Shaping a Minibinder Against a Bacterial DNA Repair Protein

A glycine in one helix of the target, a bacterial DNA repair protein, left an opening where most residues would place a side chain. Beside it lay an exposed strand edge, which an 87-residue minibinder paired with a strand of its own. All structures and binding effects described here were computed rather than measured, and however plausible, they remain predictions.

Target sequence: MTQVLSYKNYSAIFHFDAEDHIFVGHLAGITDIVSFHGESRVELIQAFEDAVDGYIELSEKHGVKPQKPYSGR

Starting binder sequence: SLRYMRIMAEEFLESIAKGMEPYIEPRDEGEERLKAFAEVLVSKREKAREMLATPEAVQRLKDRLRRAAEKGEEEFLRALEEIAAEI

Predicted structure:
């Protein structure tokens, strides 16, 4: 079952990786690969929000506009 | 984990070859070094795409990373930094 998180209009999907015993998530609705992980759902949610902030910061640092999910530009 | 980092590094090579921007939110110092690798790929994307212009070139770097990972985390992280320096 895919669970949906939302932060600053970004969404994520995630799953449990049994081999590494961690939750692994990715931002949804964009082509860039933005990954985060956590050992618990609480840690995963925090990592998701941090990843969104970090992705935006990194994109702006390199003069690239961060992709917007689903709603276009 | 080393397995997670290797999988992500391989996806980063594929991503930059396809014109996408890789990102990882790091949880430890090894993953900070992986994030730094991704930043080099993005900041030097034209040269990185030249280095990774063919599927065979991408696969050779993936194989290089797999071999380094078999030797341990530090060897894997050093291989990332060597590849970044070659760009």
């Amino acid at each position: 079952m895919t669970q949906v998180l939302s932060y600053k209009n970004y969404s994520a999907i995630f799953h449990f990786d049994a081999e590494d015993h961690i939750f692994v998530g990715h931002l949804a609705g964009i082509t860039d690969i933005v990954s985060f992980h956590g050992e618990s759902r609480v840690e995963l949610i925090q990592a998701f929000e941090d990843a969104v902030d970090g992705y935006i910061e990194l994109s702006e640092k390199h003069g690239v506009k961060p992709q917007k999910p689903y709603s276009g530009r | 984990s080393l397995r997670y980092m290797r999988i992500m590094a391989e996806e980063f090579l594929e991503s930059i070859a396809k014109g996408m921007e890789p990102y990882i939110e790091p949880r430890d110092e090894g993953e900070e070094r992986l994030k730094a690798f991704a930043e080099v790929l993005v900041s030097k994307r034209e040269k990185a795409r030249e280095m990774l212009a063919t599927p065979e070139a991408v696969q050779r770097l993936k194989d290089r990373l797999r071999r380094a990972a078999e030797k341990g985390e530090e060897e894997f992280l050093r291989a990332l930094e060597e590849i970044a320096a070659e760009i």

The starting design served as the current lead until a variant surpassed it, and each variant was built on the lead of the moment. All substitutions were in the binder.

With Tyr23Gln + Glu25Phe + Arg45Ser, the binder was predicted to grip the target less well. In the binder's strand, Tyr23 had covered target Val34, Ala51, Gly54, Tyr55 and Leu58, while Glu25 had rested against target Phe36, Asp50 and Ala51. Arg45, in the binder's second helix, had only grazed target Val64. The variant could not be placed reliably, and no one substitution could be blamed.

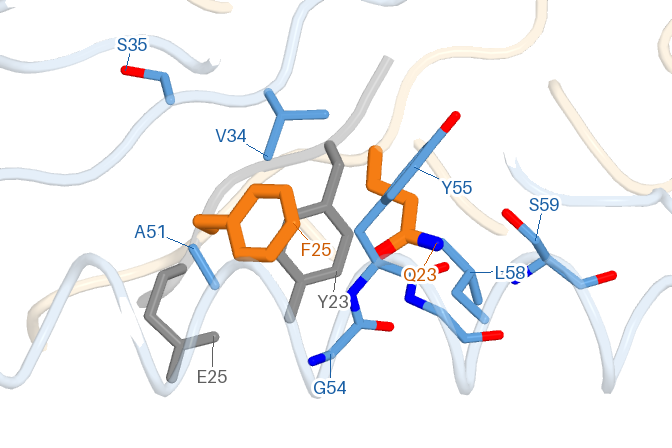
Glu25Phe and Tyr23Gln laid onto the earlier pose near target Val34, Ala51 and Gly54, with old side chains gray, new ones orange and target residues blue. These views use one predicted model apiece and draw its polar contacts as dashes; some don't hold up in repeat predictions, and the text doesn't count them.

When Met8Ser + Glu21Lys + Ile24Ser was introduced, the prediction was looser binding. Met8, in the binder's first helix, had leaned on target Ser35, which strand residue Ile24 just brushed. Binder loop residue Glu21 had lain beside target Asp32 and Val64. Lysine might have suited the acidic Asp32, but the combination gave no dependable model in which to check.

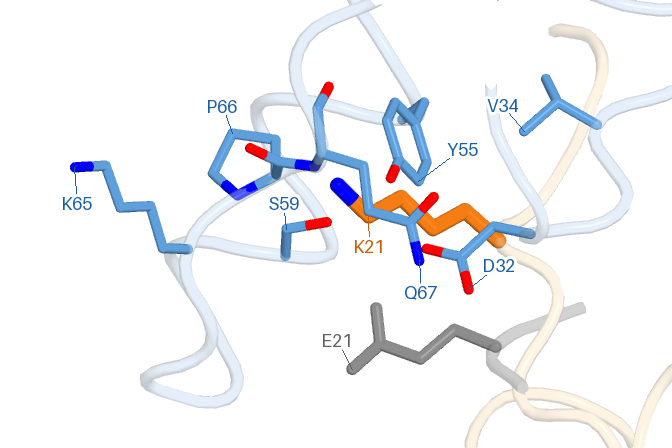
Glu21Lys laid onto the earlier pose near target Asp32, Tyr55 and Lys65.

Carrying Tyr23Arg, the modelled complex appeared less stable than the current lead. Its arrangement was uncertain, but a flexible, charged side chain was probably a poor substitute for a flat ring on the largely nonpolar patch around target Gly54.

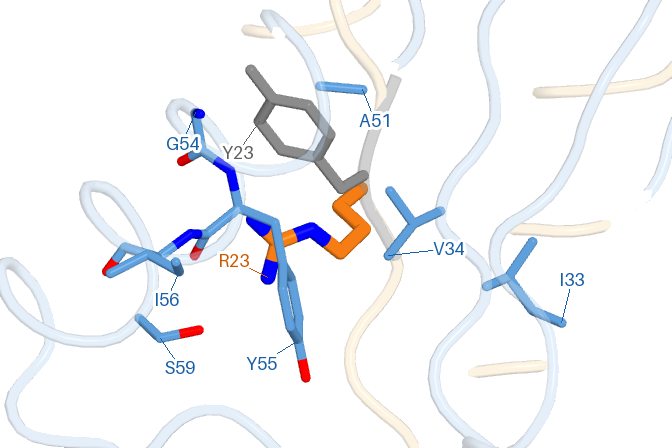
Tyr23Arg laid onto the earlier pose near target Val34, Ala51 and Gly54.

Tyr23Gln alone seemed to diminish predicted affinity. Again no trustworthy placement emerged. Because glutamine is neutral, the result suggested that losing the ring's packing was costly even without an added charge.

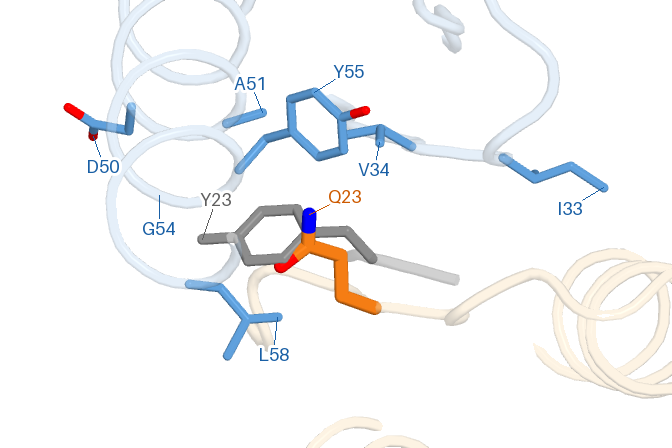
Tyr23Gln beside target Val34, Gly54 and Leu58.

The binder with Arg3Tyr was expected to bind less avidly than the current lead. Arg3, in its first helix, had formed salt bridges with target Asp17, Glu19 and Asp20. A bulky aromatic ring may have fitted this acidic cluster poorly, although the complex was too uncertain to establish a cause.

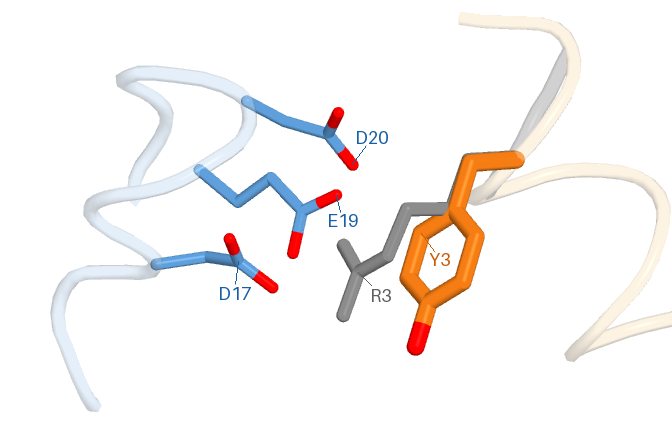
Arg3Tyr laid onto the earlier pose near target Asp17, Glu19 and Asp20.

With Glu21Leu, the binder was predicted to grip the target far better. Glutamate had held a negative charge close to target Asp32. Leucine kept the backbone hydrogen bond to Asp32 and the contact with target Val64, packed against Asp32, and added a backbone hydrogen bond with target Ile33. Relief of repulsion and longer strand pairing probably explained the gain. This variant became the current lead.

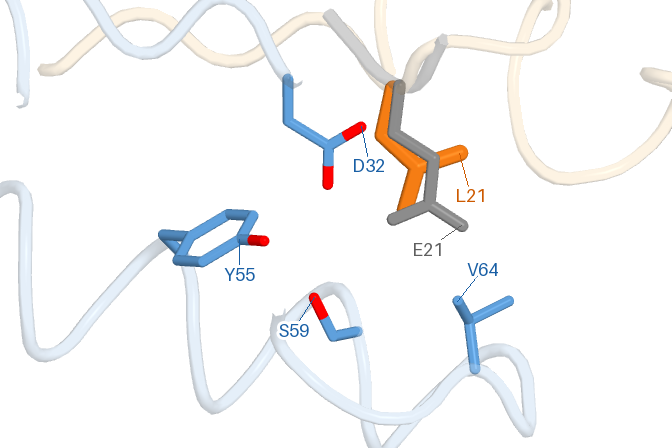
Glu21Leu among target Asp32, Tyr55, Ser59 and Val64.

Introducing Pro22Val gave tighter computed binding. At this position in the binder's strand, both residues only skimmed target Ile33 and Leu58. Elsewhere, binder Val42 replaced binder Glu39 against Leu58, and binder Tyr23 lost contact with target Tyr55. Valine suits a strand better than proline does, so the benefit may have come through the backbone. The substitution was carried forward.

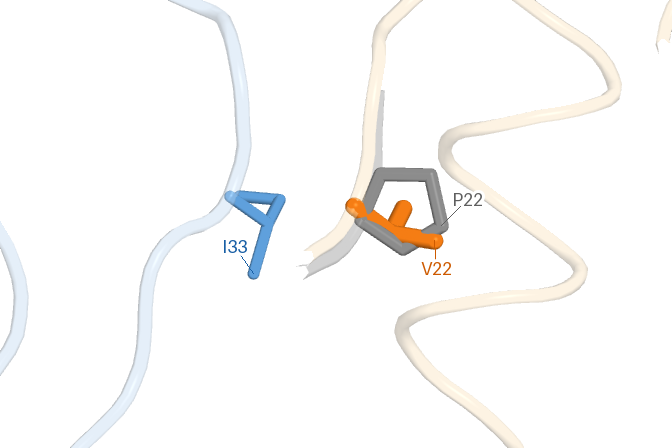
Pro22Val beside target Ile33.

Carrying Arg3Lys + Leu21Lys + Leu61Ile, the modelled complex appeared far less stable than the current lead. Binder Lys3 preserved the salt bridges to the acidic cluster, and position 61, in the third helix, made no steady contact either way. Binder Lys21 even gained a salt bridge to target Asp32 and touched target Tyr55, although binder Val42 left target Leu58. These contacts did not readily explain so large a loss.

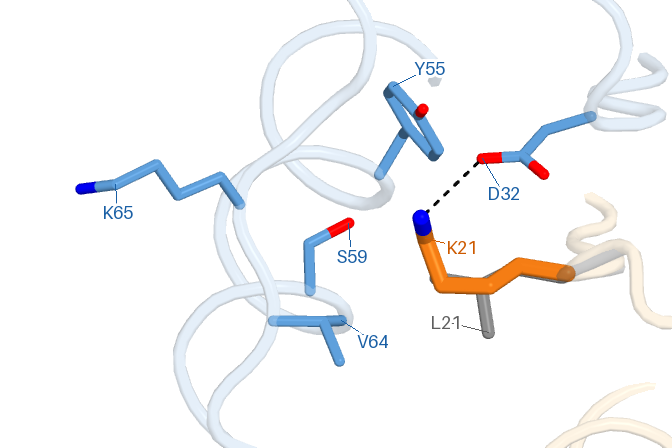
Leu21Lys among target Asp32, Tyr55, Val64 and Lys65.

Ser15Ala + Met20His + Glu31Tyr seemed to enhance predicted affinity. Ala15, in the binder's first helix, settled against target Ile33, which serine had scarcely reached. His20, in the following loop, kept methionine's contact with target Thr31 and added a hydrogen bond to it. Tyr31, in the binder's second helix, still lay against target His37 but gave up glutamate's hydrogen bond. Binder Ile24 also closed onto target Ser35. A snugger fit along the target strand was a plausible cause, though the credit could not be divided. All three joined the current lead.

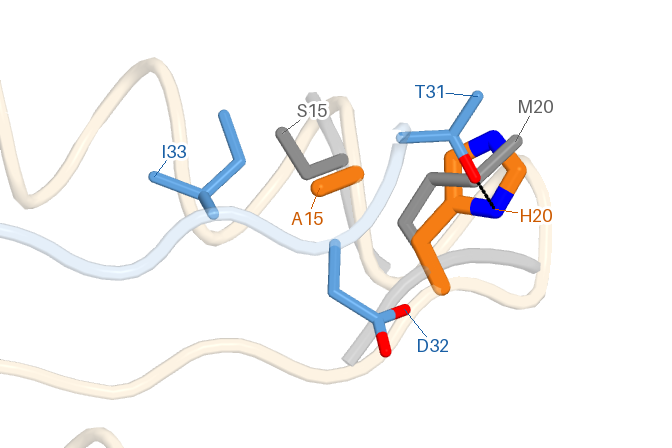
Met20His and Ser15Ala beside target Thr31, Asp32 and Ile33.

The binder with Tyr23His was expected to bind less avidly than the current lead. Histidine retained the backbone pairing with target Ile33 and Ser35 and still covered target Val34, Gly54 and Leu58, but no longer reached Ala51. The smaller, more polar ring apparently filled the patch less well, despite a new hydrogen bond from binder Arg45 to the backbone of target His62.

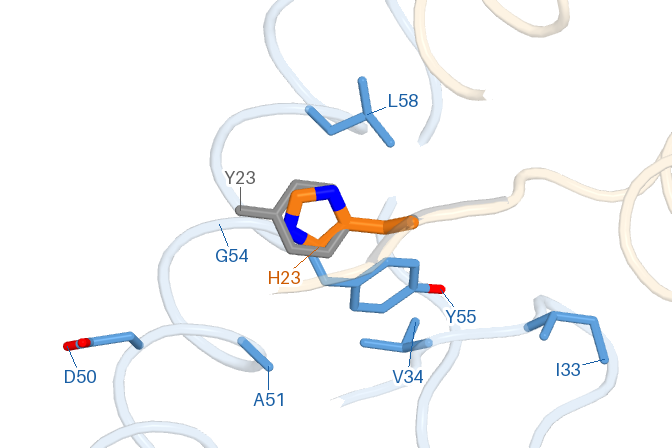
Tyr23His beside target Val34, Ala51, Gly54 and Leu58.

With Leu21Asn + Tyr23Thr + Ile24Thr, the predicted grip was far worse. Binder Asn21 lost leucine's contacts with target Ser59 and Val64, and binder Thr23 fell short of target Ala51 and Gly54. The neighboring Thr24 exchanged packing for hydrogen bonds to target Ser35, while binder Tyr4 lost its own bond to that serine and binder Val42 parted from target Leu58. The backbone pairing survived, which suggested that it could not compensate for lost nonpolar packing.

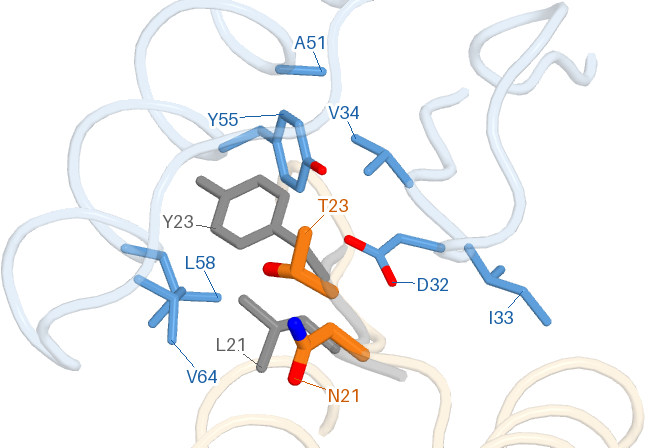
Tyr23Thr and Leu21Asn near target Asp32, Val34, Leu58 and Val64.

When Tyr23Met was introduced, computed binding loosened. Methionine kept the strand pairing and reached target Tyr55, but missed target Ala51, and binder Val42 again lost target Leu58. Nonpolar character alone seemed insufficient to replace the flat ring.

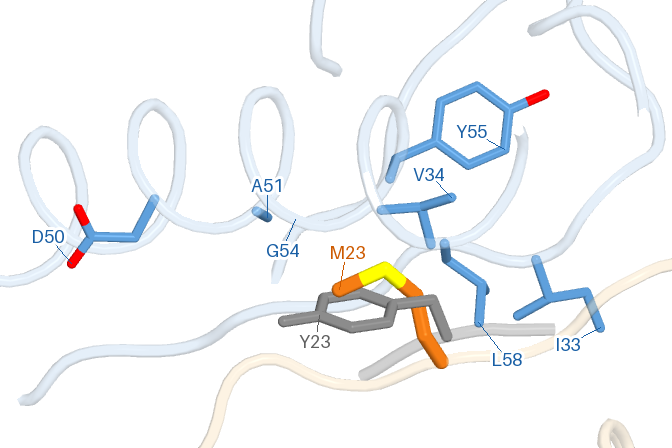
Tyr23Met beside target Ala51, Gly54, Tyr55 and Leu58.

Carrying Glu11Arg, the modelled complex appeared about as stable as the current lead. Glu11, in the binder's first helix, had hardly met target Ile33, and arginine found no lasting partner. Charge probably mattered little at so marginal a position, and the substitution was not kept.

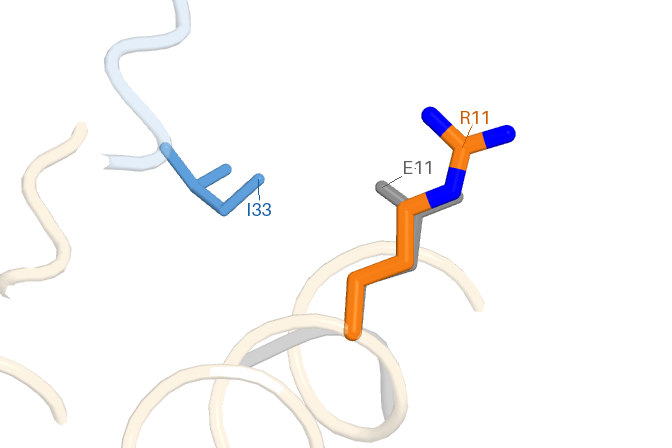
Glu11Arg near target Ile33.

Arg3Ile seemed to leave predicted affinity intact. Isoleucine gave up the salt bridges to target Asp17, Glu19 and Asp20 and merely brushed Glu19. The bridges therefore looked dispensable in this lead, perhaps because water competes for such charges. The earlier loss with tyrosine may have reflected its shape, or the different design that carried it. The lead retained Arg3.

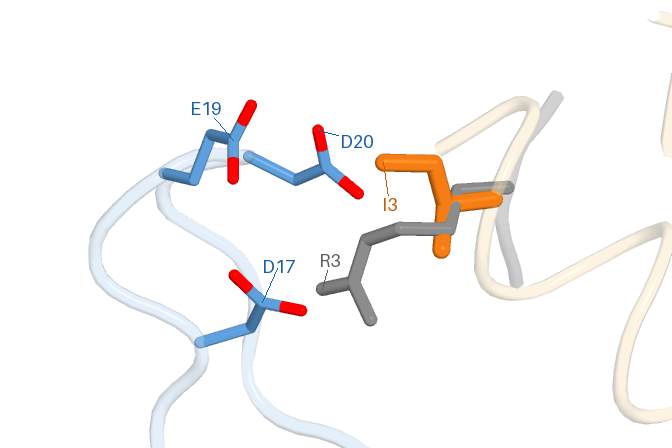
Arg3Ile near target Asp17, Glu19 and Asp20.

The binder with Phe12Met was expected to bind about as avidly as the current lead. Phenylalanine, in its first helix, had pressed on target Ile33, whereas methionine only grazed it. Binder Arg27 gained a backbone hydrogen bond to target His37, while binder Arg3 and Ile24 lost packing against target Glu19 and Ser35, respectively. These shifts were presumably minor or offsetting, and Phe12 stayed.

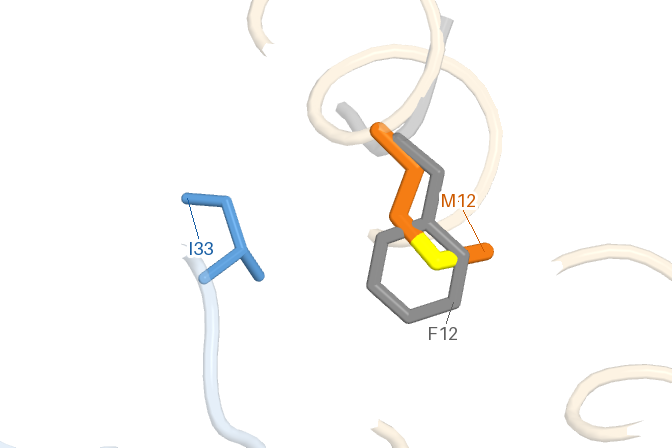
Phe12Met beside target Ile33.

With Met8Leu + Tyr23Trp + Tyr31Gln, the binder was predicted to grip the target far less well. Leucine and tryptophan met the same target residues as their predecessors, and glutamine restored a hydrogen bond to target His37. Only the packing of binder Ile24 against target Ser35 disappeared, so the contacts left the size of the loss unexplained. Tryptophan may have been too bulky, but it was not tested alone.

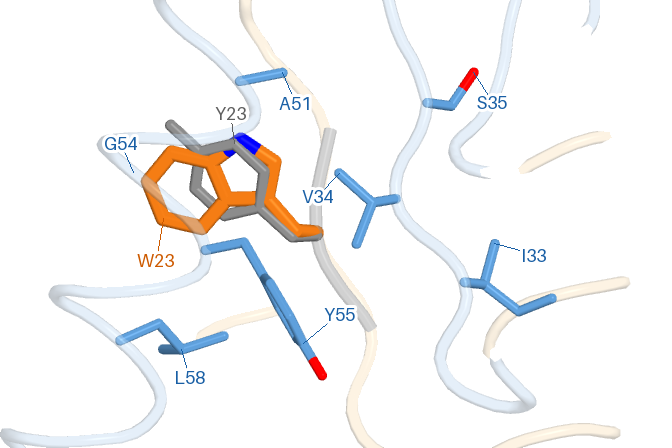
Tyr23Trp beside target Val34, Ala51, Gly54 and Leu58.

The best design overall carried Ser15Ala + Met20His + Glu21Leu + Pro22Val + Glu31Tyr and was predicted to bind far better than the start, with a confidently modelled interface.

Final binder sequence: SLRYMRIMAEEFLEAIAKGHLVYIEPRDEGYERLKAFAEVLVSKREKAREMLATPEAVQRLKDRLRRAAEKGEEEFLRALEEIAAEI

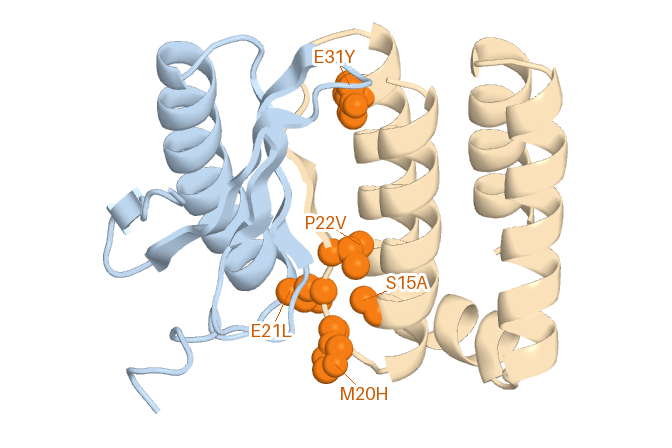
The whole final complex, with the target pale blue, the binder pale orange and side chains that differ from the start as orange spheres.

Taken together, the predictions favored a binder strand paired with target Ile33 and Ser35, presenting tyrosine at position 23 to the patch formed by target Val34, Ala51, Gly54 and Leu58. Arginine, glutamine, histidine and methionine each fared worse there, as did combinations containing threonine or tryptophan. At binder position 21 they favored leucine against target Asp32, Ser59 and Val64. Glutamate was the residue to avoid, and lysine and asparagine appeared only in losing combinations. At position 22, strand-forming valine was preferred to proline.

Around this core, the predictions favored binder Ala15, His20 and Tyr31 as a set, facing target Ile33, Thr31 and His37. The binder's first helix was otherwise fairly tolerant, accepting arginine at 11, methionine at 12 and isoleucine at 3, though tyrosine at 3 was disfavored in the starting design. Modelled binding appeared to depend more on well-fitted, uncharged side chains along the paired strand than on salt bridges.